# Mutating a minibinder against ribosomal protein eS1

The starting design was an 87-residue minibinder, modelled with its third helix lying against small ribosomal subunit protein eS1 from Candidatus Micrarchaeota. All structures and binding outcomes described here were predicted by computer rather than measured.

Target sequence: MAGKKKTKVVDKWKLKKWYSVTAPALFENRELCEILSSDEKNLINRIIKRSLAELGIGMASQLSMFTYLNFRIIDVKGTTASTALIGHEISPSYLKTFARRGKSLIHEVLDVKTKDGVEVRVKLIVITDSKVSENTKRNIRAAVKEETRKIAETMKFDEFMGELIYGKFSSKLFNRLKQITKIKRVEVRKSEKKEVFA

Starting binder sequence: SEDDMTEEEREKADAKIEKEALAASEKYVKENPGKKYTKEAYDIMSKELKKIAKKYLGKDFEDLSESGKQLFYGLLWKFKLLVVKNQ

The predicted pose of the binder on its target:
């Protein structure tokens, strides 16, 4: 009767374990979720999405409920799976509340490189106060690209993520763009780390 | 108070808060070399940042605007990075 669970005769799918998936040290190694799995190899590279509100980084703002952080499981030791922050995004349902009649909505996607060499894809929304010409849209897109690259080059990836998530970047960009036309809103809707897998 | 500030006054206040917050964060790291980032570190710096924000914005944390609370969490993010960098 002894040793049955410690032998190779037991089917692996029946020996499932609960794995605690933890956030990086930047988030006090908080538990993101628990995953039941028979094989730790099935956990590596999974993406875990959690809102700022779920992480307990609680702001009393709507953005905390609709801003999600993306974590990738990078390692498993024992029954603990560790993660790395790879990006953020704003809920699509919340983004739909931004669209307004009589305004120009400008989407911009660009790739930037942080000071520590990390490539990041940044997806932005700019909403003008009124309809604008195609020439004005072109000027806005150029200014967005220039300013985003300039800011990203001055900071490491984790610093840049804080700027994107907590509104400092959007504020800087807003102030830059109002030189071109009246701006209603600037939002970073998504960021994606360009990961390198060996 | 935060309610009565012009946009220009608020920008100046935010800059002062950011400067003092950085100094407080650097002081903590200098006094706690190699120490891991923990909930204790969070609680200590959270208290300090609330004091700094009240000094320049005139409000307790609970009464800060959405932008004031976002500034606070952004400053905590920078503190966390500084501590993790020095562990």
């Amino acid at each position: 009767m002894a040793g049955k669970k410690k032998t190779k005769v037991v089917d692996k799918w029946k020996l499932k374990k609960w794995y605690s998936v933890t956030a990086p040290a930047l988030f006090e190694n908080r538990e993101l979720c628990e995953i039941l799995s028979s094989d730790e190899k099935n956990l590596i590279n999974r993406i875990i999405k959690r809102s700022l509100a779920e992480l307990g980084i609680g702001m009393a703002s709507q953005l905390s409920m609709f801003t999600y952080l993306n974590f990738r499981i990078i390692d498993v030791k024992g029954t603990t799976a560790s993660t790395a922050l790879i990006g953020h995004e704003i809920s699509p349902s919340y983004l739909k509340t931004f669209a307004r009649r009589g305004k120009s909505l400008i989407h911009e996607v660009l790739d930037v490189k942080t000071k520590d060499g990390v490539e990041v894809r940044v997806k932005l929304i700019v909403i003008t106060d009124s309809k604008v010409s195609e020439n004005t849209k072109r000027n806005i897109r150029a200014a967005v690209k220039e300013e985003t690259r300039k800011i990203a080059e001055t900071m490491k990836f984790d610093e840049f993520m804080g700027e994107l998530i907590y509104g400092k970047f959007s504020s800087k960009l807003f102030n830059r763009l109002k030189q071109i036309t009246k701006i209603k809103r600037v939002e970073v809707r998504k960021s994606e780390k360009k990961e390198v897998f060996a | 108070s935060e309610d009565d500030m012009t946009e220009e006054e608020r920008e100046k206040a935010d800059a002062k808060i950011e400067k003092e917050a950085l100094a407080a964060s650097e002081k903590y790291v200098k006094e706690n070399p190699g120490k891991k980032y923990t909930k204790e570190a969070y609680d200590i710096m959270s208290k300090e940042l609330k004091k700094i924000a009240k000094k320049y914005l005139g409000k307790d944390f609970e009464d800060l605007s959405e932008s004031g609370k976002q500034l606070f969490y952004g400053l905590l993010w920078k503190f966390k990075l500084l501590v993790v960098k020095n562990q």

From that helix, binder Trp77 reached into a largely hydrophobic patch where the target's Leu26 and Phe27, on a loop, met a helix carrying Met161, Gly162 and Tyr166. Binder Tyr73 and Leu81 packed on either side of the tryptophan. Farther out, Glu7 and Glu18 on the binder's first helix formed salt bridges with target Lys178 and Lys168, respectively. Each candidate was made from the best design so far, called the incumbent, and compared with it.

1. V84A shortened a valine near the end of the binder's third helix, where it had rested against target Ala25. In this variant, predicted binding was weaker than in the starting design, which remained the incumbent. The candidate could not be placed reliably on the target, so its contacts were unknown. Alanine may have been too small to cover this edge of the target loop.

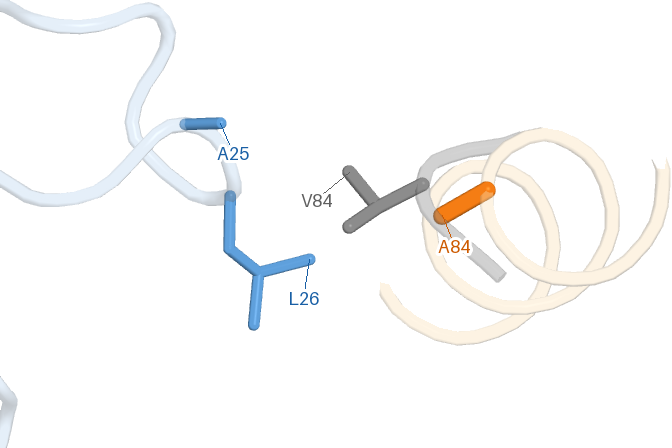
V84A beside target Ala25 and Leu26, with the old side chain in gray, the new one in orange and target residues in blue. Here and below, any dashes link polar atoms that lie close in one sampled model; the text counts only contacts that most of the models share.

2. K80D reversed the charge of binder Lys80, which had lain against target Leu26 and formed a salt bridge with target Glu28. Swapped into the incumbent, the mutation impaired predicted binding and was dropped. No trustworthy model of the complex emerged. A plausible explanation was that aspartate brought a negative charge close to Glu28 and made a poor neighbour for the nonpolar Leu26.

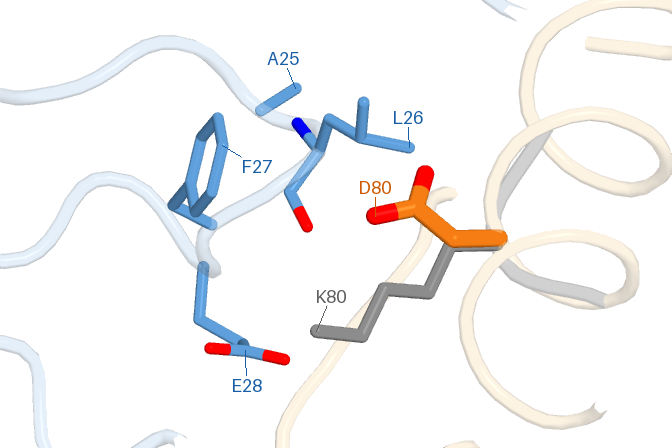
K80D laid onto the earlier design's pose, near the target stretch from Ala25 to Glu28.

3. Next came W77F. Besides filling the hydrophobic patch, binder Trp77 had made a hydrogen bond to the backbone of target Asp158. The mutation hurt predicted binding severely, and the incumbent stood. The candidate's position on the target was uncertain. Phenylalanine is aromatic, but it is smaller than tryptophan and has no ring NH to donate, so both packing and hydrogen bonding probably suffered.

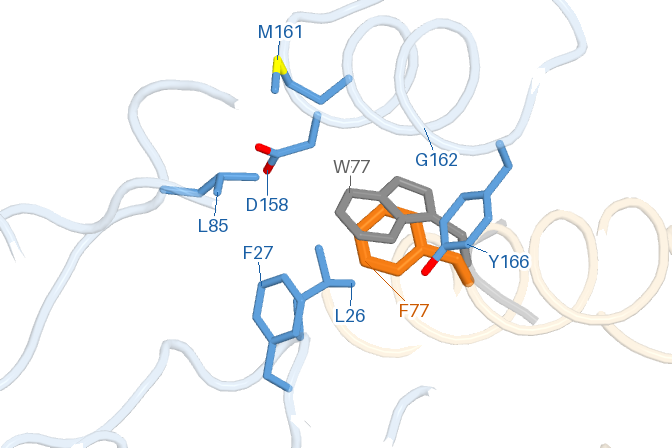
W77F laid onto the earlier design's pose, among target Leu26, Phe27, Asp158, Met161 and Tyr166.

4. Q70M replaced a glutamine on the binder's third helix that had only grazed target Leu63 and Tyr166. In this variant, predicted binding was far stronger, and the candidate became the incumbent. Met70 settled against both of those residues. Elsewhere, binder Lys80 gained a hydrogen bond to the backbone of target Leu26, while binder Trp77 lost contact with target Ile165. The improvement likely came from exchanging a polar amide for a nonpolar group, better suited to a surface made of leucine and an aromatic ring.

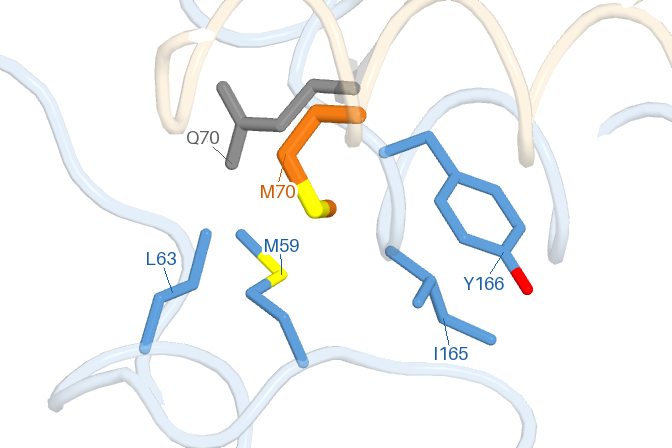
Q70M with target Met59, Leu63, Ile165 and Tyr166.

5. W77N put a small amide in place of binder Trp77, which in the new incumbent touched target Leu26, Phe27, Gly162 and Tyr166 and still bonded to the Asp158 backbone. The swap greatly impaired predicted binding and was not kept. The modelling gave no dependable arrangement of the two proteins. Asparagine can donate a hydrogen bond, but it was presumably too short and too polar to stand in for the indole ring.

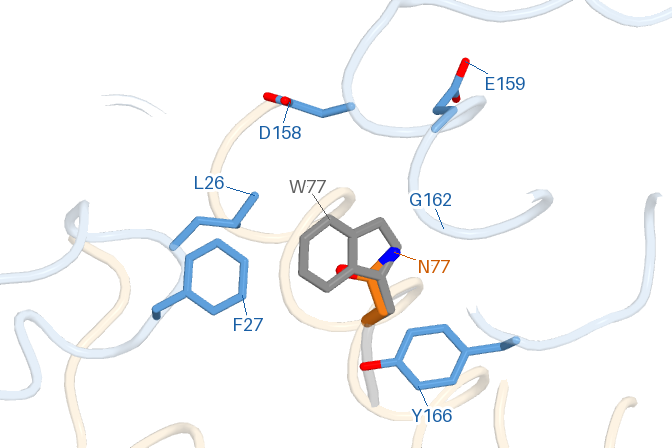
W77N superimposed on the earlier design's pose, with target Leu26, Phe27, Asp158 and Tyr166.

6. The next candidate carried K78I, at a third-helix lysine that had made only glancing contact with target Glu163. It hurt predicted binding, so Lys78 stayed. Ile78 found no consistent partner, although binder Glu66 gained a hydrogen bond to target Ser61 and binder Trp77 picked up target Leu85 and Ile165. The lysine may have supplied a useful attraction to Glu163, since opposite charges can interact without tight packing.

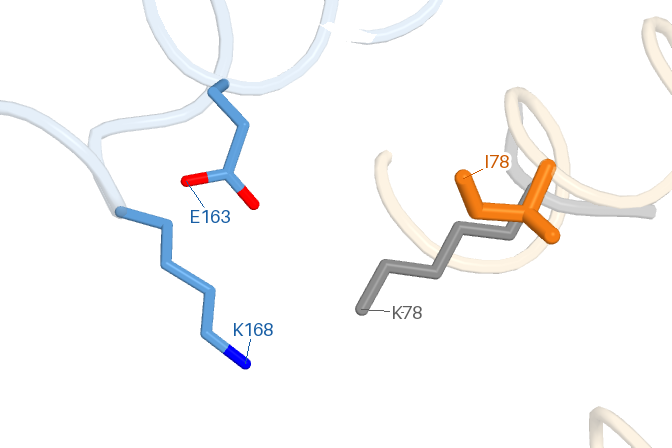
K78I with target Glu163 and Lys168.

7. W77L substituted a branched aliphatic side chain for the binder tryptophan that spanned target Leu26, Phe27, Gly162 and Tyr166. In this variant, the association was computed to be far weaker than in the incumbent, which was retained. There was no reliable pose to inspect. Hydrophobicity alone was apparently insufficient, as leucine lacks both the broad, flat face of tryptophan and its hydrogen-bond donor.

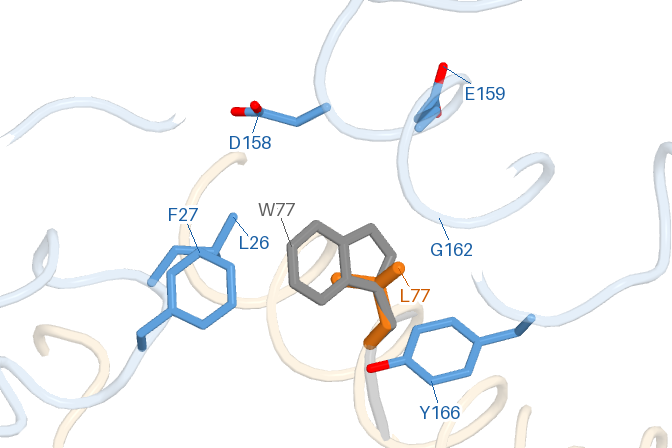
W77L laid onto the earlier design's pose, near target Leu26, Phe27, Gly162 and Tyr166.

8. L81F enlarged binder Leu81, which sat one helical turn from Trp77 and touched target Leu26, Asp158 and Glu159. Introduced into the incumbent, it weakened predicted binding and was set aside. Phe81 kept the contacts with Asp158 and Glu159 but met target Lys156 instead of Leu26, and Tyr37, on a binder loop, also lost contact with Leu26. The bulkier ring seemed to leave that hydrophobic target residue less well covered.

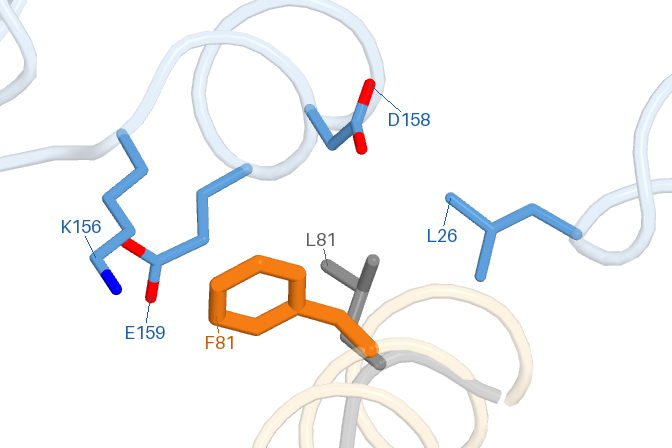
L81F among target Leu26, Lys156, Asp158 and Glu159.

9. With W77Q, glutamine replaced the binder tryptophan that occupied the hydrophobic patch and bonded to the backbone of target Asp158. This hurt predicted binding badly, leaving the incumbent in place. How the candidate would sit remained unresolved. Glutamine reaches farther than asparagine, yet it too was a poor substitute, suggesting that a donor was of little use here without a large ring.

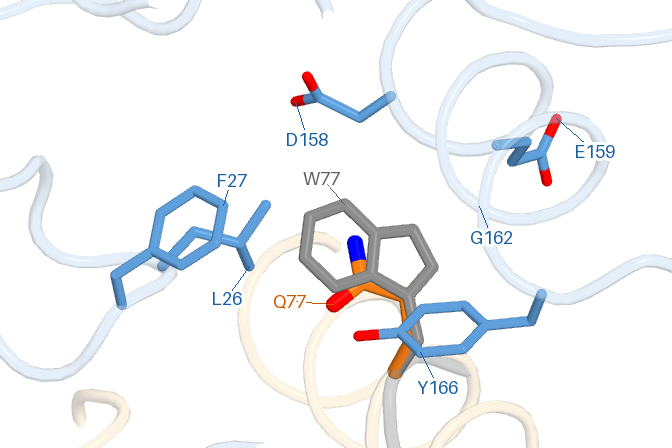
W77Q superimposed on the earlier design's pose, with target Leu26, Phe27, Asp158 and Gly162.

10. K69I changed a lysine early in the binder's third helix that had leaned on Met59, in a target loop. In this variant, predicted binding was about as strong as in the incumbent, so Lys69 was kept. Ile69 lay against target Ala60 and Ser61 instead. Binder Phe61, Glu66 and Trp77 gained contacts with target Ala60, Ser61 and Met161, respectively, while target Leu26 lost its packing with binder Tyr37 and its backbone hydrogen bond with binder Lys80. These gains and losses may have cancelled.

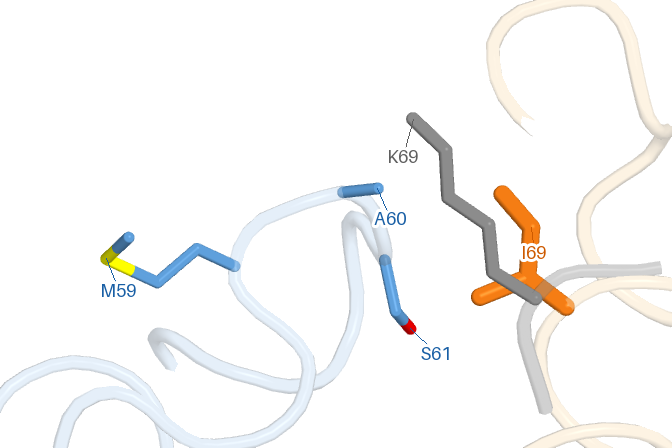
K69I beside target Met59, Ala60 and Ser61.

11. K85E reversed a charge near the binder's C terminus. Lys85 had no stable target contact in the incumbent, although it had been close to target Lys156 in the starting design. The swap boosted predicted binding, giving a new incumbent with Q70M and K85E. Binder Trp77 gained packing against target Met161 and Ile165, but Glu85 itself lay near target Glu159, an ordinarily unfavorable pairing. Its own contacts therefore did not explain the result, though removing a positive charge from the vicinity of Lys156 may have helped.

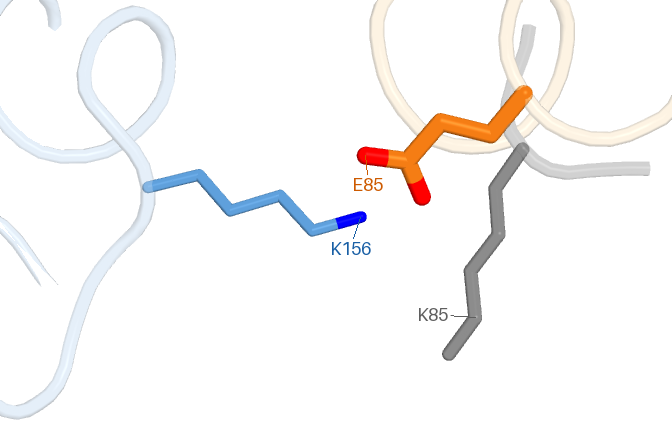
K85E with target Lys156.

12. Then came K80A, which cut binder Lys80 back to a methyl group where it had touched target Leu26 and paired with target Glu28. It helped predicted binding and joined Q70M and K85E in the incumbent. Ala80 only brushed Leu26, but binder Lys69 and Tyr73 gained packing against target Met59, as did binder Val84 against target Ala25. Binder Tyr37 lost a hydrogen bond to Glu28, and binder Glu66 loosened from target Ser61 and Gln62. A small, neutral residue may have let the helix seat better. The salt bridge appeared dispensable, which pointed to the aspartate itself as the trouble with K80D.

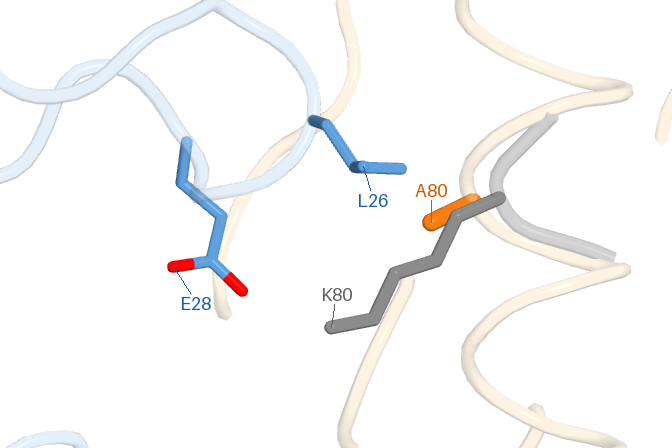
K80A beside target Leu26 and Glu28.

13. E66L placed a hydrophobic residue near the start of the binder's third helix, where Glu66 had been in marginal contact with target Ser61 and Leu63. In this variant, modelled binding roughly matched that of the incumbent, and the mutation was not adopted. Leu66 rested on target Met59. That contact was perhaps too peripheral to add much.

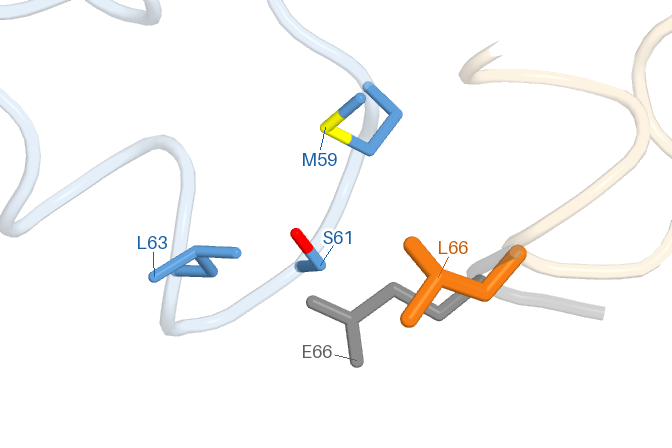
E66L with target Met59, Ser61 and Leu63.

14. E7D shortened an acidic side chain on the binder's first helix that, in the incumbent, only just reached target Lys178. Swapped in, it left predicted binding essentially unaltered, and Glu7 stayed. Asp7 held no lasting contact with the target, while binder Met70 gained one with target Met59. The outlying charge pair had probably contributed little.

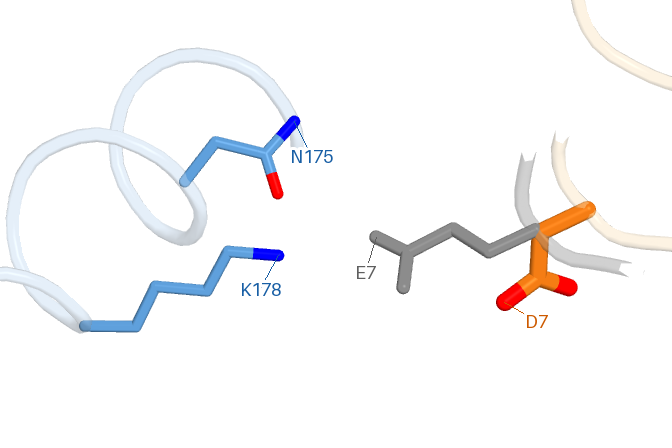
E7D with target Asn175 and Lys178.

15. Another candidate, M70I, put a branched side chain where binder Met70 had nestled against target Leu63 and Tyr166. It made little difference to predicted binding, so methionine was retained. The binder shifted on the target, bringing Ile70 against target Ala60, Gly167 and Lys168. Among other rearrangements, binder Lys69 and Tyr73 met Ala60, and binder Trp77 lost target Leu85. Position 70 appeared to tolerate either hydrophobic shape, with the pose adjusting to suit.

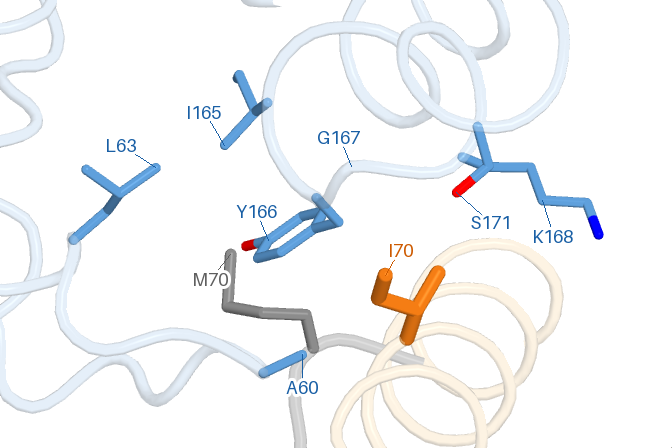
M70I among target Ala60, Leu63, Tyr166, Gly167 and Lys168.

16. E85D shortened binder Glu85, which had sat near the like charge of target Glu159. Made in the incumbent, the mutation did not appreciably alter predicted binding and was not carried forward. Asp85 had no persistent target partner. The similar showing of the two acids suggested that charge mattered more than length here, and that proximity to Glu159 had cost little.

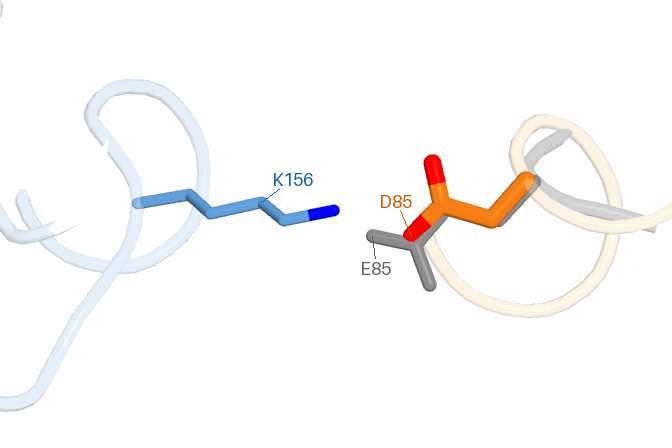
E85D with target Lys156.

The best design overall was candidate 12, which combined Q70M, K80A and K85E. It was predicted to bind far better than the starting design, and its interface was modelled with confidence.

Final binder sequence: SEDDMTEEEREKADAKIEKEALAASEKYVKENPGKKYTKEAYDIMSKELKKIAKKYLGKDFEDLSESGKMLFYGLLWKFALLVVENQ

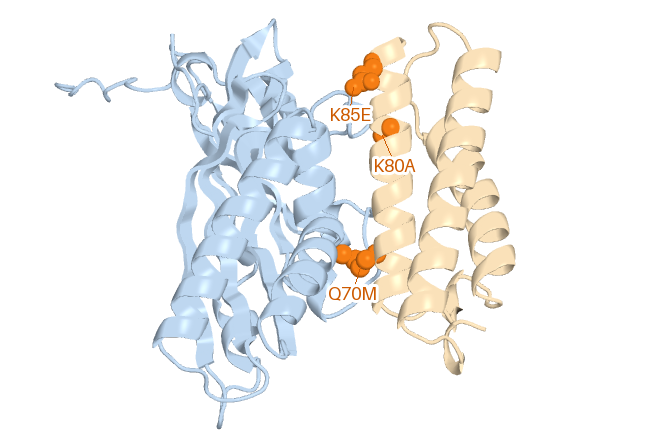
The whole final complex, with the target in pale blue, the binder in pale orange and the side chains that differ from the start as orange spheres.

Against this target, the predictions favored a helix with a hydrophobic face centred on tryptophan at binder position 77. Its ring covered the patch around target Leu26, Phe27, Met161 and Tyr166 while bonding to the Asp158 backbone. They also favored methionine or isoleucine at binder position 70, leucine at 81 against target Leu26, valine at 84 against target Ala25, and a small, neutral alanine at 80. Binder Tyr37 and Tyr73 added packing, and binder Glu18 paired with target Lys168, though none of these was tested by mutation.

Around that core, the predictions preferred lysine at binder position 78, which formed a salt bridge with target Glu163 in the final model, and an acidic residue at 85. The mutations tried at binder positions 7, 66 and 69 made little difference. The binder changes predicted to weaken binding, and so the ones to avoid, were an aspartate at 80 near target Glu28, a bulky ring at 81, a smaller side chain at 84, a hydrophobic replacement for Lys78 and, above all, the loss of Trp77.